This site asks a binder to cover a small hydrophobic patch on a helical surface while also satisfying the carboxylates and arginines around it. Burying a charged group without a partner is costly, so shape and charge have to be matched together. The target is a DUF4363 family protein from Bacillota, and the binder is a nanobody (VHH).

Target sequence: MKKELIAGTLLILLLAASYYNVYWLDRFVGELEDEVILSRACMEAGQFTDAEASLRRAIDRWIAADGYTHIFIRHSEIDSATDAFYDLLSDVKARDTESAVGSTEKVMAHLQGLVGMERPTLGSIF

Starting nanobody: EVQLQASGGGFVQPGGSLRLSCAASGYTVSDYATGWFRQAPGKEREFVSAIMSDTDGTTYYADSVKGRFTISRDNSKNTVYLQMNSLRAEDTATYYCAPAGRGYYQGPDGFLDYWGQGTQVTVSS

Predicted starting complex, target first:
Amino acid sequence: MKKELIAGTLLILLLAASYYNVYWLDRFVGELEDEVILSRACMEAGQFTDAEASLRRAIDRWIAADGYTHIFIRHSEIDSATDAFYDLLSDVKARDTESAVGSTEKVMAHLQGLVGMERPTLGSIF
Amino acid sequence: EVQLQASGGGFVQPGGSLRLSCAASGYTVSDYATGWFRQAPGKEREFVSAIMSDTDGTTYYADSVKGRFTISRDNSKNTVYLQMNSLRAEDTATYYCAPAGRGYYQGPDGFLDYWGQGTQVTVSS
């Protein structure tokens, strides 16, 4: 009886923690995507300083979360996403709007891959 | 369907103030980034300000408006505001609010057109 109560409590805690982790990751990735997309919008408007600032904020958030993301995500996927971020930063700093289109898509693909399921309910809300 | 209605524009003297409103329906302003953009006749659209979807509502401003404009969000009214102070003739433009987030990004093709009619701000003596 006491062991079953302890096991039930642990299961509830694990389910709650798992739910929070999925929610956190979805929100975190969405925030990164929004900043990357703002960077692209600024570049298309000719505002390269603002574009760089937005992208650097996304990169800083990505780097700051490194310890936490390694819990959920394979090391190679983290490295690939980081490389894509810096490739995009290089295009933004060079004011190369044309190359930045492709580099933005690479970053977006990596970020969406981290979520894994693309949250179909978000798509259906629109 | 998603709709953003910009309002609050008008005529104002240099040094004056205006508060623009962007009322959203079909999406939640706390869940997605929302931006203000402006376009003067014969010029390309330029970024003015954005408020991010993060919990703290991180804000960005173009260098030309820093210290003069303040973006804010009222989640209970699903509305984003742009408080414009110390207006100058160079701020004259049509102001648009638009979703700045992933829901309206079309990849290489750019963004869906949610610019709507905008609101005219004219700063002249």

All structures and outcomes here are computed from models of the interface, not measured. Numbering is sequential along each chain rather than following an antibody scheme.

At the start, binder Ala33, Ser53 and Arg102 hydrogen-bond to target Asp34, while binder Phe47, Ala50, Met52 and Tyr60 surround target Leu38. In CDR3, Tyr105 lies against target Ile37, Thr104, Glu105 and Met108. Every substitution is in the nanobody, and each mutant is compared with the reference, meaning the best design so far.

## Mutant 1: M52T+A100Q+Y104K

M52T+A100Q+Y104K is predicted to impair binding. In the reference, CDR2 Met52 rests on target Glu35 and Leu38, CDR3 Ala100 grazes target Asp34 and Ile37, and CDR3 Tyr104 has no consistent partner. The mutant cannot be placed reliably, so its contacts are unknown. Threonine may be too short to replace the methionine, but any of the three changes could be responsible.

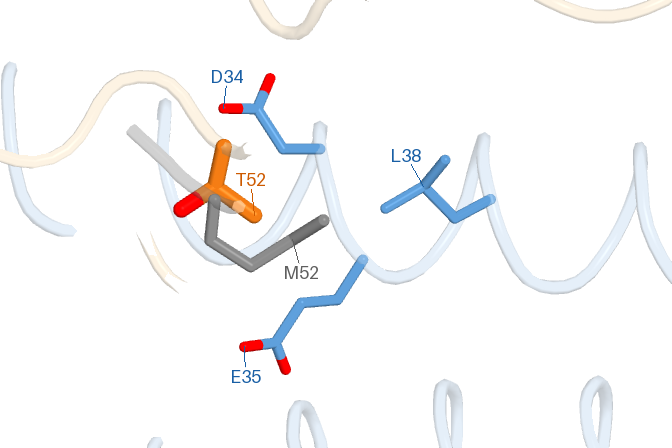
M52T beside target Asp34, Glu35 and Leu38, with the old side chain gray, the new one orange and target residues blue. Throughout, dashed lines are the polar contacts of just the one model drawn; only those that persist from model to model count as bonds in the text.

## Mutant 2: Y27S+Y32G

Y27S+Y32G is predicted to be neutral, and the starting design stays the reference. In CDR1, position 27 has no lasting contact as either residue, and position 32 only brushes target Asp34 with or without its ring. Neither tyrosine appears to contribute much.

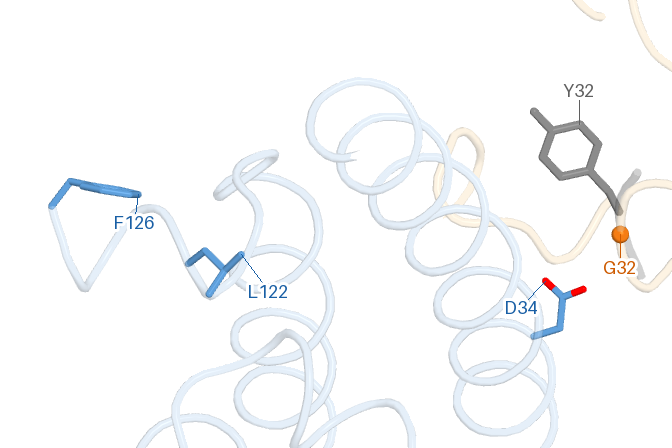
Y32G with target Asp34, Leu122 and Phe126.

## Mutant 3: S53R+G110P

With S53R+G110P, predicted affinity increases, and both substitutions are carried forward. CDR2 Ser53 offers target Asp34 a hydrogen bond. Arg53 makes a salt bridge instead, lies along target Gly30 and Glu31, and hydrogen-bonds to the Gly30 backbone. A long cation plausibly suits this acidic stretch, where glycine leaves the helix backbone accessible.

In CDR3, Pro110 loses the glycine's faint contact with target Arg40. Elsewhere, binder Asp56 and Asp109 gain salt bridges to target Arg61 and Arg40, respectively. This pair alone cannot show how the credit divides.

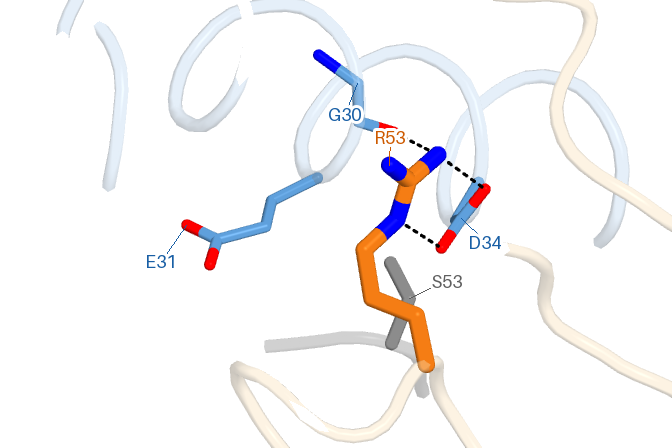
S53R with target Gly30, Glu31 and Asp34.

## Mutant 4: Y105G

Y105G is computed to be unfavorable and is dropped. In the current reference, CDR3 Tyr105 no longer holds a steady contact, and glycine makes none either, so the contacts do not explain the result. Added loop flexibility is one possibility.

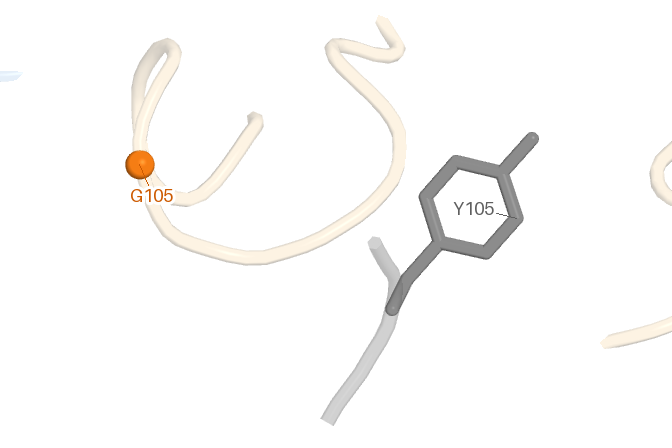
Y105G, with the old binder laid onto the new pose and no target residue near enough to draw.

## Mutant 5: A33S+T58S+G103K

A33S+T58S+G103K is predicted to improve binding and becomes the reference. CDR1 Ser33 keeps alanine's packing against target Asp34 and adds a hydrogen bond, as a small hydroxyl beside a carboxylate readily can. CDR2 Ser58 just reaches target Arg61, and CDR3 Lys103 finds no regular partner. Hydrogen bonds also return between binder Phe47 and target Gln47, through the backbone, and between binder Tyr105 and target Arg40. Ser33 has the clearest new contact, but its effect is not isolated.

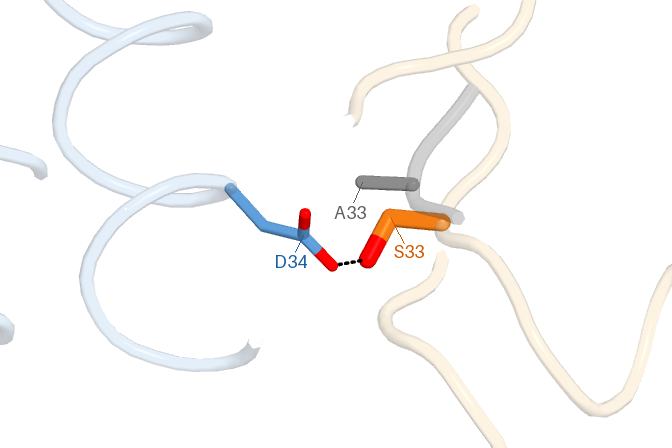
A33S with target Asp34.

## Mutant 6: S33A+R53H+Y105D

S33A+R53H+Y105D is expected to be a much weaker binder, and no dependable pose emerges. Alanine removes the hydroxyl that bonds to target Asp34, while histidine, shorter and mostly uncharged, is unlikely to reproduce arginine's salt bridge there. Aspartate also replaces a ring that sits on target Ile37, Thr104 and Met108. These likely costs cannot be separated.

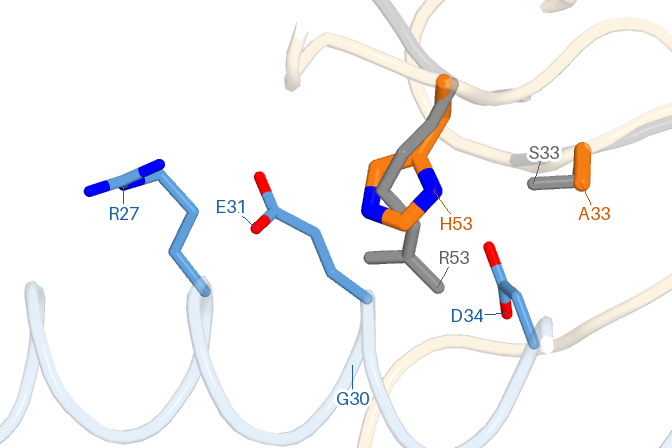
R53H and S33A laid onto the earlier design's pose, with target Arg27, Gly30, Glu31 and Asp34.

## Mutant 7: G107K

Predicted affinity decreases with G107K. CDR3 Gly107 makes a backbone hydrogen bond to target Arg40, which lysine loses without gaining anything steady. The loop may need glycine's conformational freedom, or the new cation may sit poorly near that arginine.

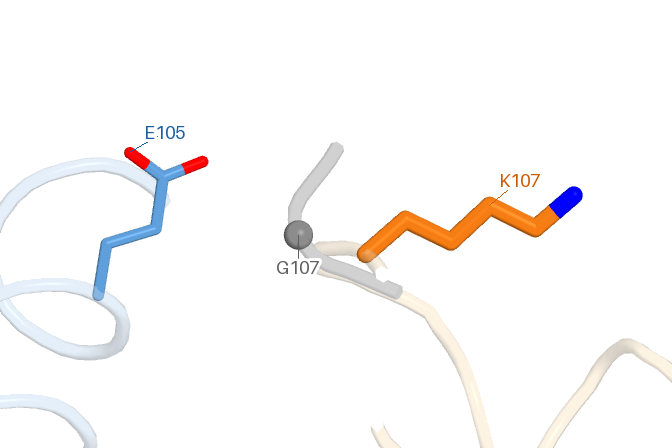
G107K with target Glu105.

## Mutant 8: A100L

A100L is predicted to be beneficial and joins the reference. In CDR3, Ala100 lightly touches target Asp34 and Ile37, and Leu100 touches target Asp34 and Leu38 just as lightly. The larger nonpolar side chain may fill space beside the hydrophobic patch, although the contacts themselves reveal little.

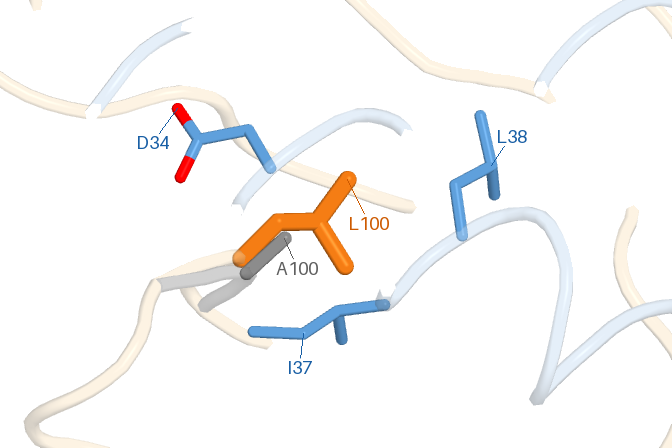
A100L with target Asp34, Ile37 and Leu38.

## Mutant 9: S58E+Y105R+L112R

S58E+Y105R+L112R is predicted to be deleterious. Binder Tyr105 now packs against target Ile37, Glu105 and Met108 and hydrogen-bonds to target Arg40 and Glu105, and arginine keeps none of this. Binder Arg102 also loses its salt bridge to target Glu33. Binder position 58 still skims target Arg61 and position 112 remains unengaged, so the lost CDR3 contacts are a likely, though unproven, cause.

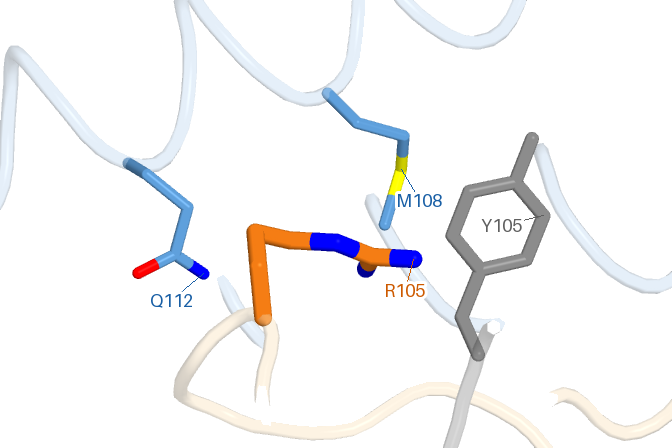
Y105R with target Met108 and Gln112, the old binder laid onto the new pose.

## Mutant 10: S33N+S58L+Y105F

For S33N+S58L+Y105F, predicted affinity decreases sharply. Binder Asn33 still hydrogen-bonds to target Asp34 but no longer packs against it, and binder Leu58 loses touch with target Arg61. Binder Phe105 stays on target Ile37 and Met108 without tyrosine's hydrogen bonds. The nanobody also shifts, giving up contacts with target Gly30, Glu35 and Gln47. Asparagine may be too bulky at position 33, but the other changes could equally contribute.

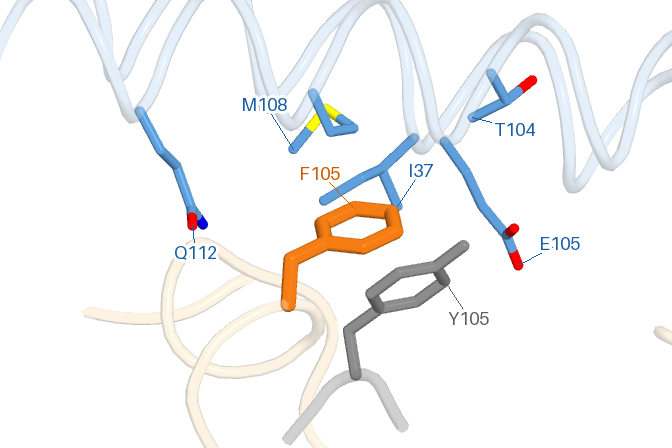
Y105F with target Ile37, Thr104, Glu105, Met108 and Gln112, the old binder laid onto the new pose.

## Mutant 11: D54N

D54N leaves predicted affinity about the same and is not kept. CDR2 Asp54 forms a salt bridge with target Arg61, whereas Asn54 leans on target Glu31, and binder Arg53 gains a backbone hydrogen bond with target Arg27. The new contacts may offset the lost ion pair.

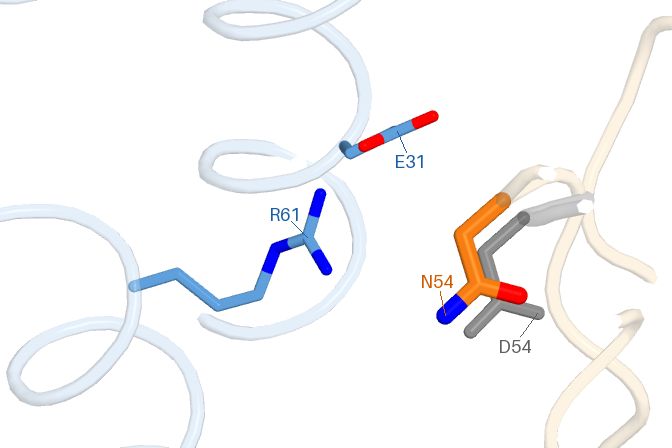
D54N with target Glu31 and Arg61.

## Mutant 12: S33D+Y105L

S33D+Y105L is computed to be strongly unfavorable, with no trustworthy model of the complex. In the reference pose, binder Asp33 would put a carboxylate against target Asp34, probably turning a hydrogen bond into repulsion. Leucine at binder position 105 could not supply tyrosine's side-chain hydrogen bonds. Either change may matter.

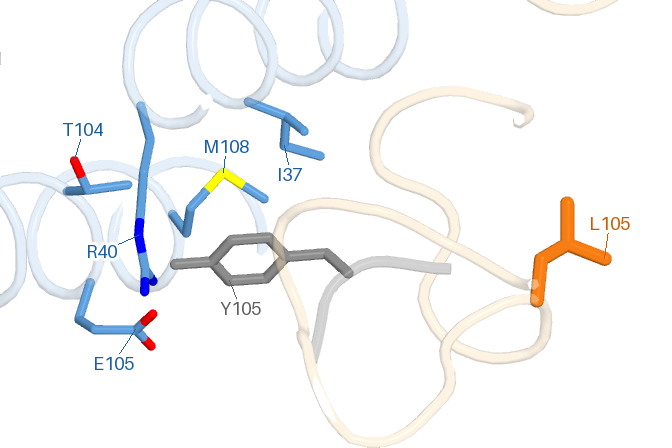
Y105L laid onto the earlier design's pose, with target Ile37, Arg40, Thr104, Glu105 and Met108.

## Mutant 13: R53S

R53S is predicted to impair binding severely. Binder Ser53 scarcely reaches target Asp34, and the salt bridge disappears along with the packing and hydrogen bond at target Gly30. This single reversion isolates what mutant 3 could not: Arg53 itself matters greatly in this reference, probably through both charge and reach.

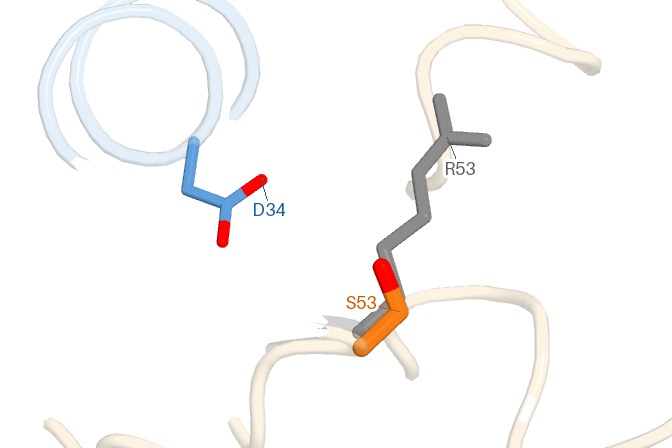
R53S with target Asp34, the old binder laid onto the new pose.

## Mutant 14: D54R+L100I+Y105D

D54R+L100I+Y105D is expected to be a far weaker binder. Binder Arg54 gains a salt bridge to target Glu31 but sits near target Arg61, so like charges replace the former ion pair. Binder Ile100 packs against target Ala41, and binder Asp105 holds none of tyrosine's contacts. The pose moves, and binder Ser33 and Met52 lose their packing on target Asp34 and Glu35, respectively. The new contacts apparently cannot repay these combined losses.

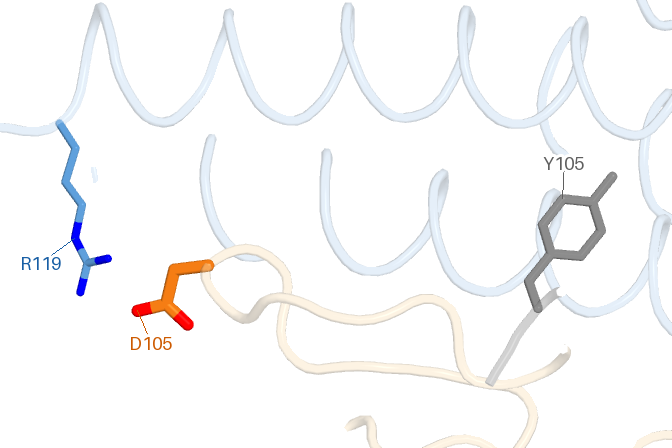
Y105D with target Arg119, the old binder laid onto the new pose.

## Mutant 15: A50V+Y105G+P108S

A50V+Y105G+P108S is computed to be favorable and becomes the reference. CDR2 Val50 packs against target Leu38, which alanine only grazes in the preceding reference. The pose shifts, bringing framework Phe37 onto that same leucine and binder Leu100 onto target Asp34.

CDR3 changes partners. Its Gly105 gives up tyrosine's contacts for a backbone hydrogen bond to target Asp26, and its Ser108 rests on target Gln112, whereas proline meets target Arg40 and Glu105. Y105G alone is predicted to be deleterious in mutant 4, so either its effect depends on context or the accompanying substitutions outweigh its cost.

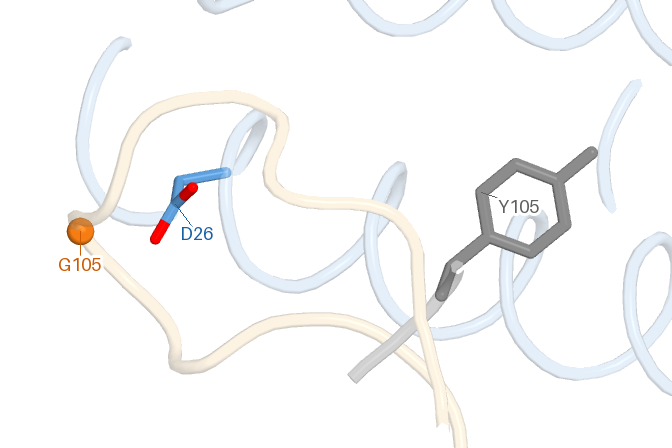
Y105G with target Asp26, the old binder laid onto the new pose.

## What the predictions favor

Mutant 15 is the best design overall, with a confidently modelled interface and much higher predicted affinity than the start. It carries A33S+A50V+S53R+T58S+A100L+G103K+Y105G+P108S+G110P.

Final nanobody: EVQLQASGGGFVQPGGSLRLSCAASGYTVSDYSTGWFRQAPGKEREFVSVIMRDTDGSTYYADSVKGRFTISRDNSKNTVYLQMNSLRAEDTATYYCAPLGRKYGQGSDPFLDYWGQGTQVTVSS

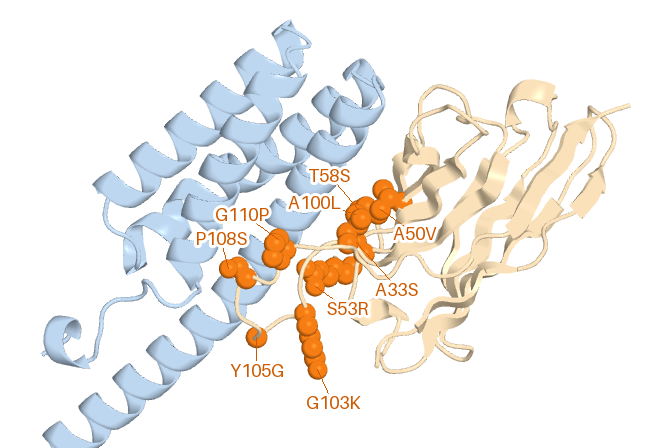
The whole final complex, with the target pale blue, the binder pale orange and side chains that differ from the start as orange spheres.

Above all, the predictions favor good partners for target Asp34: arginine at binder position 53, a small hydrogen-bond donor at 33 and leucine at 100. Single substitutions support the arginine and leucine, while the case for serine rests on combinations. Target Leu38 suits a nonpolar cover, supplied by binder Phe37, Phe47 and Val50, with binder Met52 alongside on target Glu35. At the edges, binder Arg102 pairs with target Asp26 and Glu33, and binder position 54 accepts aspartate or asparagine.

The models argue against shortening binder Arg53 or replacing binder Gly107 with lysine. Less certainly, they disfavor an acidic or larger residue at binder position 33 and a cation beside target Arg61. Binder position 105 needs to be judged together with its loop and pose, since replacing its tyrosine accompanies a predicted gain only when glycine arrives with Val50 and Ser108 and CDR3 finds new partners.